The target is a HupH hydrogenase expression protein C-terminal domain-containing protein from Pseudomonadota, and the sequence used here may be just one domain of it. The site consists of a β-strand with its flanking loops and a neighbouring stretch of short helices joined by a loop.

Target sequence: MPSINSDDEPWRGNALPLLNEIRHALEQLLSSGETTVIDLGALPMGPQDEAELLAALGTGEVDATINAGGPSSVRETAFHGVWLVTHRNELDEIVARFVEVAFVPELLMSQPEDVADSIAALAKNLGVEQNIRK

Starting design, a 68-residue minibinder: GPSGERILRVPYHLELEGRPYDVDIQFRRELEPSDTEATVAERDRENRVRASSLARRMVRVVARLQRQ

Computed backbone of the complex, before any changes:
């Protein structure tokens, strides 16, 4: 990818090809609803490459972390639909890091069991299951 | 106008199927010149409601992934 030595090109090195892949993934999300997961651990990225990517992605509103045998986090980037997902083990080592392109990342998505619970709860509130032709 | 970062942090300690989960939900935004104490408080109230739903959802997702 191109060498960048200008102030009007804020992304450089290995971040630029990945940012272009993310842009294409956003176009696909908008056109078809298909999500994309980019496994950063499968790429030859050193700490400097990672820092440049994270700086380019920036931060958005939501940052959620859960600790269950090691921290997992999902953080909104400055680009709507682009999420940074990090999984760490019990030694606080990163074992997986993804960029997920989606309207809602999987870690925050309503699951079928939760939806089923909501159906039952709403039916109870409306009296459908208990308000049988009485 | 004024500038700065507002971070609302809502910690949870939840239990699912006998396992404890610690969840930390943060909402980050840049304050705008139009923000007042009232607009900040209203957004915080709404985000606290969102945080509870997000925390419970995240616990369920992680619990399922751990069983795989």

Nothing here is measured: structures and outcomes alike come from computational prediction.

In the starting model, the binder's second strand pairs with the target backbone from Glu61 to Asn67. The binder's helix lies against target Ile66, Leu107 and Leu108 and reaches the acidic Glu113, Asp114 and Asp117. Every edit is to the binder, and each variant is compared with the parent sequence, meaning the best design up to that point.

When p.Asp24Ile is introduced into the parent sequence, predicted binding improves greatly. Position 24, on the pairing strand, makes a backbone hydrogen bond with target Thr65 both before and after, so the contacts do not explain the gain. One inference is that β-branched isoleucine, which suits a strand much better than aspartate does, steadies the pairing. The edit is carried forward.

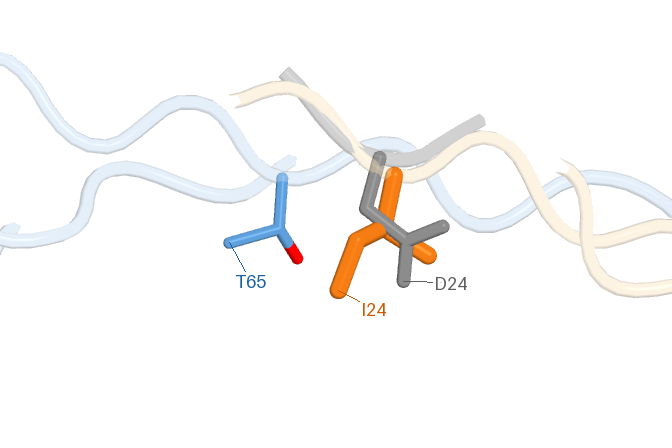
The p.Asp24Ile edit beside target Thr65, with the old side chain in gray, the new one in orange and the target in blue. Throughout, dashed lines are the polar contacts of just the one model drawn; the text counts only contacts that most of the models share.

With p.Arg28Trp, the binder is expected to hold the target far less avidly. Arg28, further along the same strand, rests against target Thr59 and pairs its backbone with target Glu61. The tryptophan variant cannot be placed reliably on the target, so its contacts are unknown. The rigid indole may be too bulky for a spot that accommodates a flexible arginine.

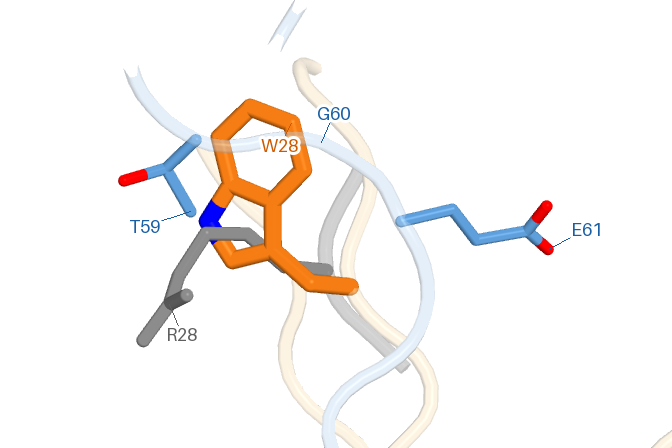
The p.Arg28Trp variant laid onto the parent's pose, with target Thr59, Gly60 and Glu61.

Computed for p.Arg28Asn: weaker binding to the target. Asparagine keeps the backbone pairing with target Glu61 and adds a hydrogen bond to the backbone of Gly60. However, it no longer reaches target Thr59, and binder Leu54 loses its packing against target Leu108. The new bond apparently does not make up for what the longer side chain provides, and Arg28 stays.

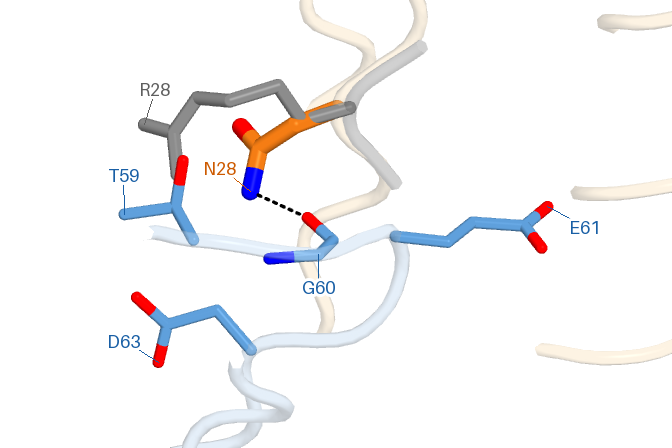
The p.Arg28Asn edit with target Thr59, Gly60, Glu61 and Asp63.

Now set p.Val61Asn against the parent sequence: the variant is predicted to bind tighter. Valine at this helix position touches target Leu107 and Gln111. Asparagine preserves that packing and also hydrogen-bonds to the target backbone at Glu106, Leu107 and Met109, although binder Met58 loses contact with Leu107. The likely lesson is that a small amide can satisfy backbone groups left exposed where a target helix gives way to a loop, which valine cannot do. Asn61 joins the parent sequence.

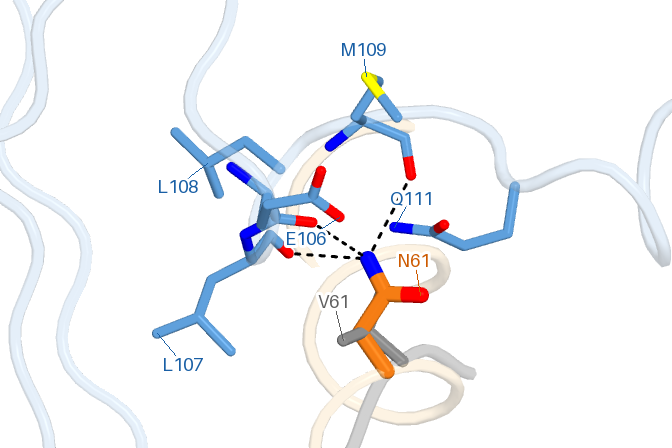
The p.Val61Asn edit among target Glu106, Leu107, Leu108, Met109 and Gln111.

The p.Phe27Lys variant is expected to show much weaker binding than the parent sequence. From the binder strand, Phe27 lays its ring against target Glu61 and Val62, whereas lysine only grazes Glu61. The salt bridge from binder Arg50 to that glutamate also disappears, while binder Arg57 gains contact with target Met109. A positive charge near a glutamate looks attractive on paper, but this spot seems to need a broad nonpolar face.

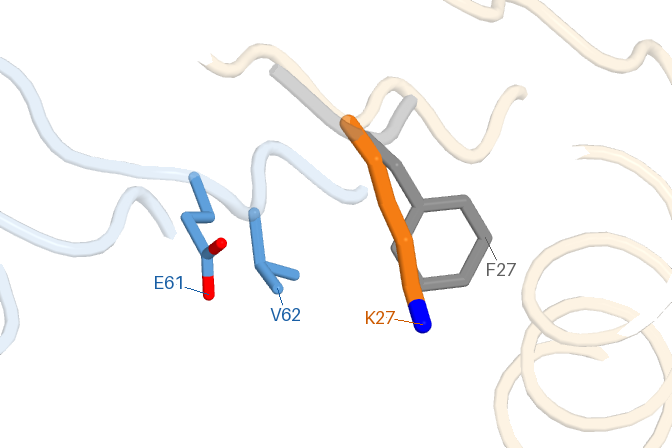
The p.Phe27Lys edit with target Glu61 and Val62.

For p.Arg60Lys, the prediction flags little or no change in affinity. Arg60, on the binder helix, forms salt bridges with target Asp114 and Asp117, and lysine retains only a faint contact with Asp114. These bridges may contribute little, as is common for charge pairs open to water, or the conserved positive charge may be enough. The parent sequence keeps arginine.

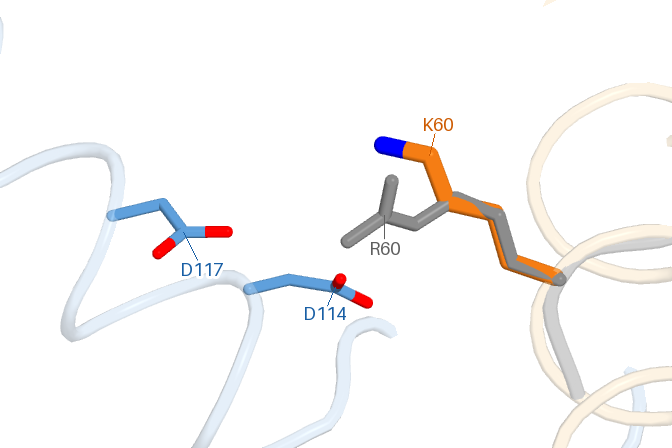
The p.Arg60Lys edit with target Asp114 and Asp117.

When p.Val62Ala is introduced, modelled binding is weakened. The binder's Val62 sits on the helix against target Ile66. Alanine only brushes Ile66 and Leu107, and renewed contact between binder Met58 and target Leu107 does not compensate. Trimming the side chain probably leaves this hydrophobic patch less well covered.

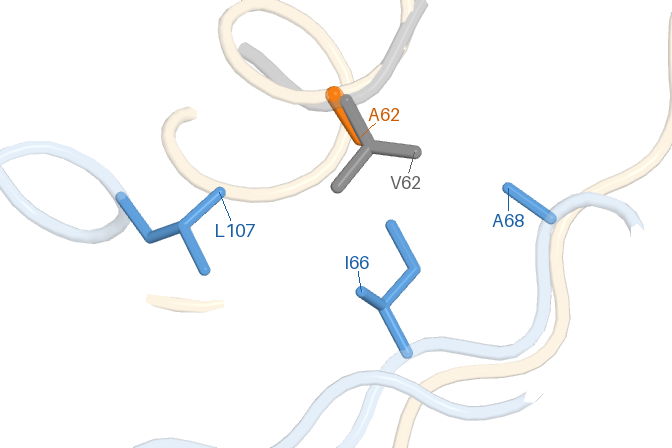
The p.Val62Ala edit with target Ile66, Ala68 and Leu107.

With p.Met58Ile, the binder is predicted to grip the target far less well. Met58 extends from the binder helix to target Ala64, Thr65, Ile66 and Leu108, spanning both halves of the site. Isoleucine contacts Ile66, Leu107 and Leu108 but gives up Ala64 and Thr65. Both residues are hydrophobic, so the difference presumably lies in shape: the long, unbranched methionine reaches where a β-branched residue cannot.

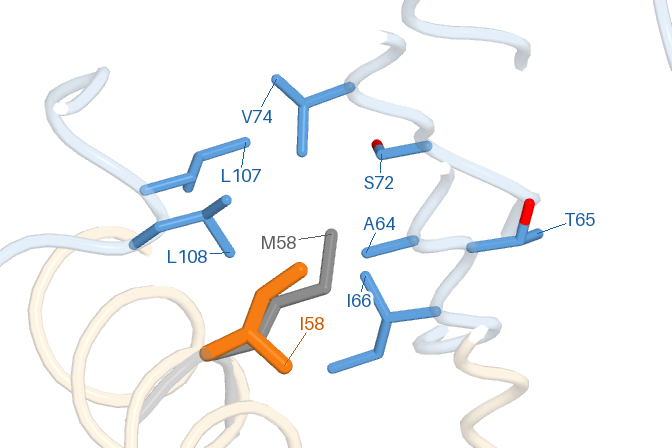
The p.Met58Ile edit amid target residues including Ala64, Thr65, Ile66, Leu107 and Leu108.

Computed for p.Pro20Tyr: essentially unaltered binding. Pro20 lies on the binder strand just before the paired segment and scarcely meets target Asn67. Tyrosine finds no lasting contact, though elsewhere binder Arg57 picks up target Met109. A large ring seems to offer nothing when it has no surface to lie on, and the edit is not kept.

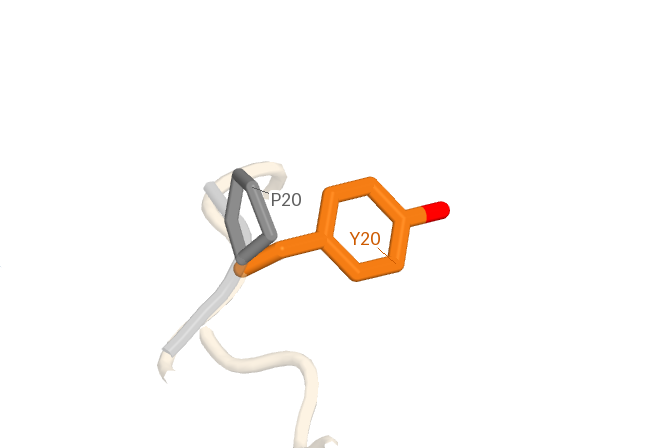
The p.Pro20Tyr edit, with no target residue close enough to be drawn.

Next, p.Phe27Ser versus the parent sequence: the variant binds far more weakly in the prediction. Serine loses the ring's packing against target Val62 and hardly reaches target Glu61. Binder Arg50 loses its salt bridge and binder Met58 its contact with target Thr65, while binder Arg57 gains target Met109. A small polar residue and a long charged one both do poorly here, which points to loss of the phenyl ring as the shared cause.

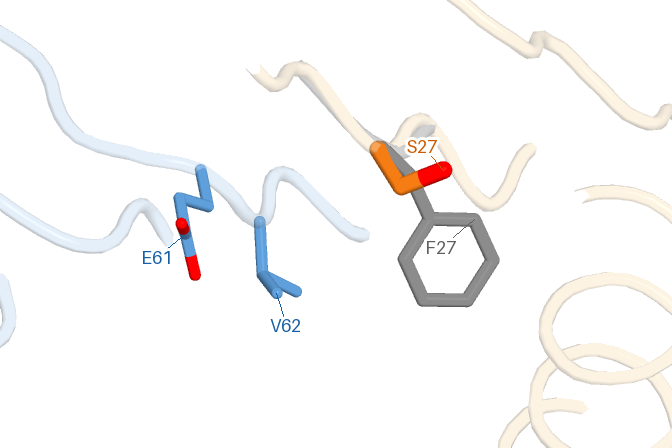
The p.Phe27Ser edit with target Glu61 and Val62.

The p.Met58Thr variant is expected to bind much more weakly than the parent sequence. Threonine still touches target Ile66 and hydrogen-bonds to the backbone of Leu107, but it abandons Ala64, Thr65 and Leu108. Binder Phe27 and Arg50 also lose their contacts with target Glu61, although binder Arg57 again gains target Met109. As with isoleucine, a shorter, branched side chain seems unable to fill the space, even with an added hydrogen bond.

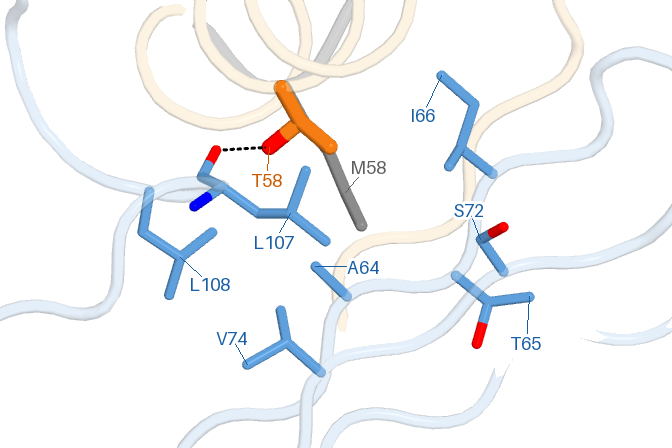
The p.Met58Thr edit amid target residues including Ala64, Thr65, Ile66, Leu107 and Leu108.

For p.Leu54Pro, the prediction points to a loss of affinity. Leucine and proline each make only glancing contact with target Leu108, but in the variant binder Phe27 stops packing against target Glu61. Position 54 is within the binder helix, and proline lacks the backbone NH that helical hydrogen bonding requires. A distorted helix is therefore a plausible cause.

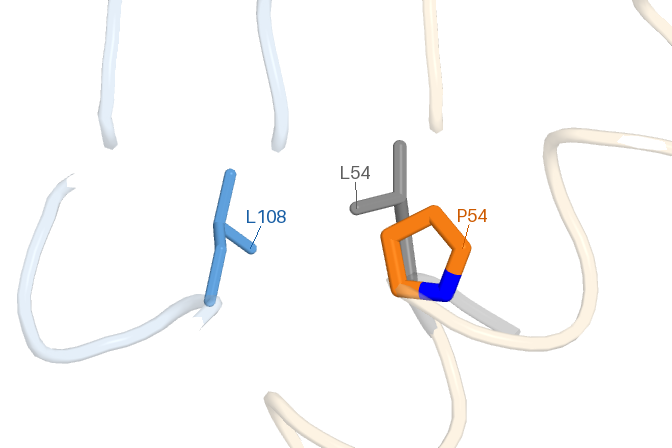
The p.Leu54Pro edit beside target Leu108.

When p.Asn61Lys is introduced, predicted binding is left essentially unchanged. Lysine gives up asparagine's hydrogen bonds to the target backbone, stays against target Leu107 and Gln111, and adds packing and a salt bridge with Glu106. Binder Arg57 meanwhile loses contact with target Ser110. One set of polar interactions appears to substitute for another, and the parent sequence retains Asn61.

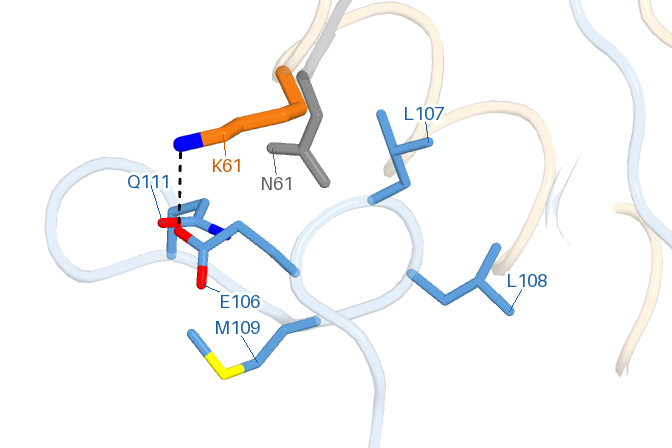
The p.Asn61Lys edit among target Glu106, Leu107, Leu108, Met109 and Gln111.

With p.Arg57Asn, the binder is expected to bind the target more avidly. Arginine at this helix position hydrogen-bonds to the backbone of target Leu108 and leans on Ser110. Asparagine keeps the bond to Leu108, lies against Met109 and forms a hydrogen bond with Ser110. Contact with Met109 also appears in variants predicted to be weaker, so the likelier explanation is the close hydrogen bonding of a short amide to this target loop. The edit is carried forward.

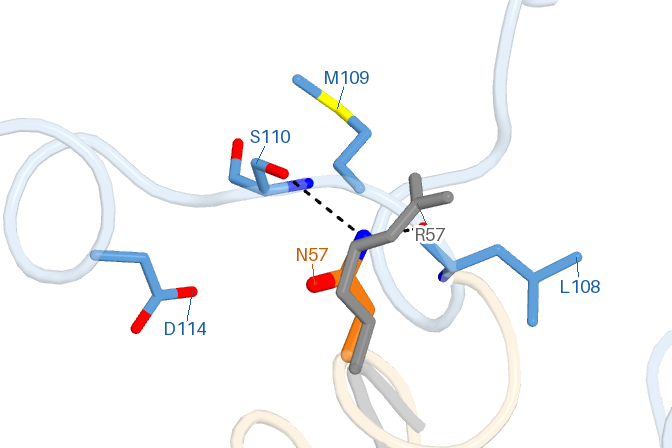
The p.Arg57Asn edit with target Leu108, Met109, Ser110 and Asp114.

Computed for p.Val23Phe: much weaker binding. Val23, on the binder strand, sits against target Ile66, whereas phenylalanine meets Ala64 instead. Neighbouring contacts shift too: binder Ile25 gains target Val62, binder Asn57 gains packing with target Leu108, and binder Met58 exchanges target Thr65 for Ser73. The ring probably crowds a closely fitted core, a reminder that extra contacts need not mean a better fit.

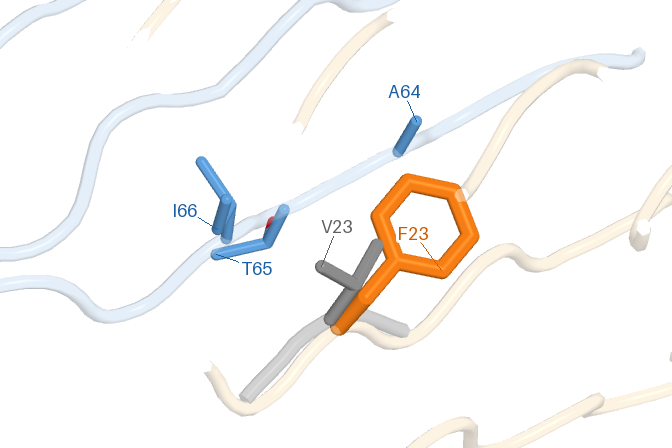
The p.Val23Phe edit with target Ala64, Thr65 and Ile66.

Compare p.Asn47Asp with the parent sequence: the two are predicted to bind about equally. Asn47, on the binder helix, only skims target Glu61, and aspartate has no consistent target contact. That glutamate also loses its packing with binder Phe27 and its salt bridge with binder Arg50. This suggests that the bridge is dispensable, and that its loss is not the main problem in the variants at positions 27 and 58. Asn47 stays.

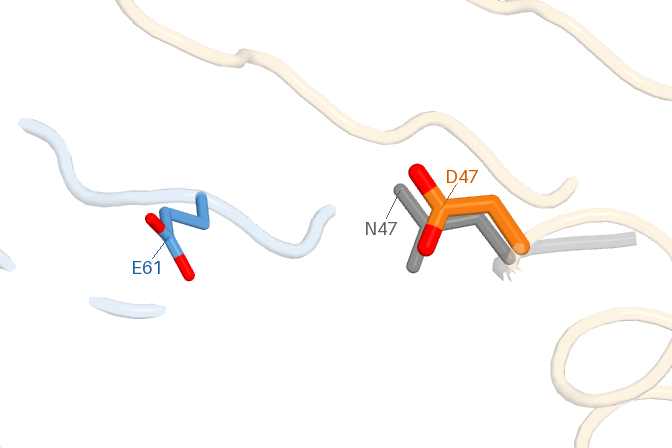
The p.Asn47Asp edit near target Glu61.

The p.Leu54Lys variant is expected to show weaker binding than the parent sequence. Leucine lies at the fringe of target Val62 and Leu108. In the variant, both the lysine and binder Asn57 press against Leu108, and binder Arg50 loses its salt bridge. These contacts do not readily explain the result. A charge may be costly in such nonpolar surroundings, and lysine and proline alike remove a leucine that may support the binder's own packing.

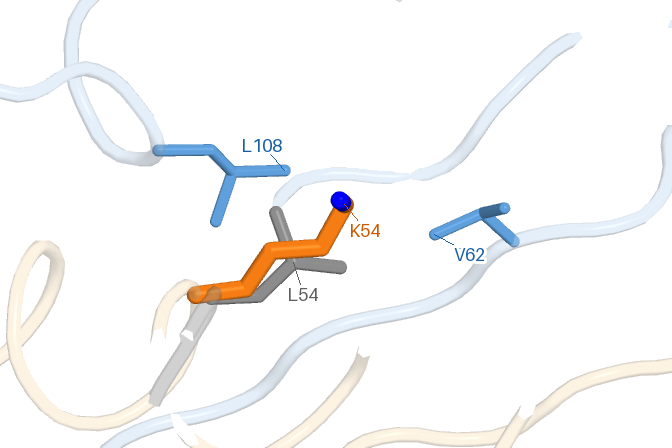
The p.Leu54Lys edit with target Val62 and Leu108.

For p.Asn61Met, the prediction signals lower affinity. Methionine still lies against target Leu107 and Gln111, but the hydrogen bonds to Gln111 and to the backbone of Glu106, Leu107 and Met109 are gone. A new salt bridge from binder Arg43 to target Glu61 does not offset this. Valine and methionine both trail asparagine while lysine matches it, so this position seems to reward polar interactions in addition to packing.

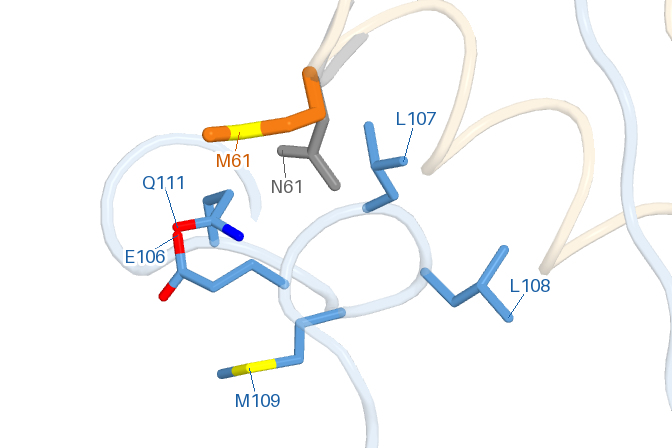
The p.Asn61Met edit among target Glu106, Leu107, Leu108, Met109 and Gln111.

When p.Asp22Glu is introduced, computed binding stays about the same. Either residue at this strand position makes a backbone hydrogen bond with target Asn67. The charge is conserved and the contact runs through the main chain, so the extra methylene presumably matters little. The edit is not kept.

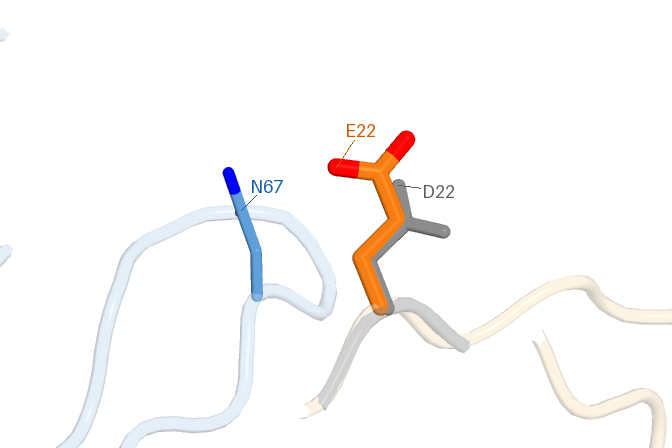
The p.Asp22Glu edit beside target Asn67.

The best design of the series is p.Asp24Ile/p.Arg57Asn/p.Val61Asn. Its interface is modelled with confidence, and it is predicted to bind far better than the starting design.

Final sequence: GPSGERILRVPYHLELEGRPYDVIIQFRRELEPSDTEATVAERDRENRVRASSLARNMVRNVARLQRQ

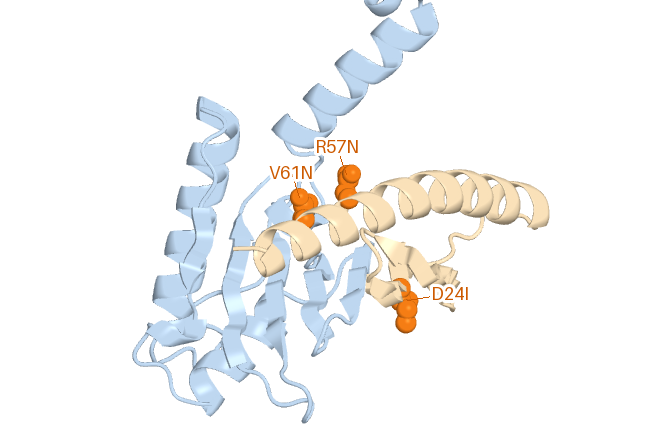
The whole final complex, with the target in pale blue, the binder in pale orange and the side chains that differ from the start as orange spheres.

For this target, the predictions favor a binder strand that pairs through the backbone of positions 22, 24, 26 and 28 with target Asn67, Thr65, Asp63 and Glu61. Strand-forming isoleucine is preferred to aspartate at 24, and arginine to asparagine or tryptophan at 28. Beside that pairing, they favor a closely fitted nonpolar core in the binder: valines at 23 and 62 against target Ile66, phenylalanine at 27 against target Val62, leucine at 54, and methionine at 58 reaching across the site. Facing the target segment from Glu106 to Gln111, they favor hydrogen-bonding asparagines at binder positions 57 and 61, with lysine a comparable choice at 61.

The substitutions tried at binder positions 20, 22, 47 and 60 make little predicted difference. The changes to avoid are a bulky ring at 23 or 28, a polar residue at 27, a β-branched residue at 58, a smaller side chain at 62, proline or lysine at 54, and a purely nonpolar side chain at 61.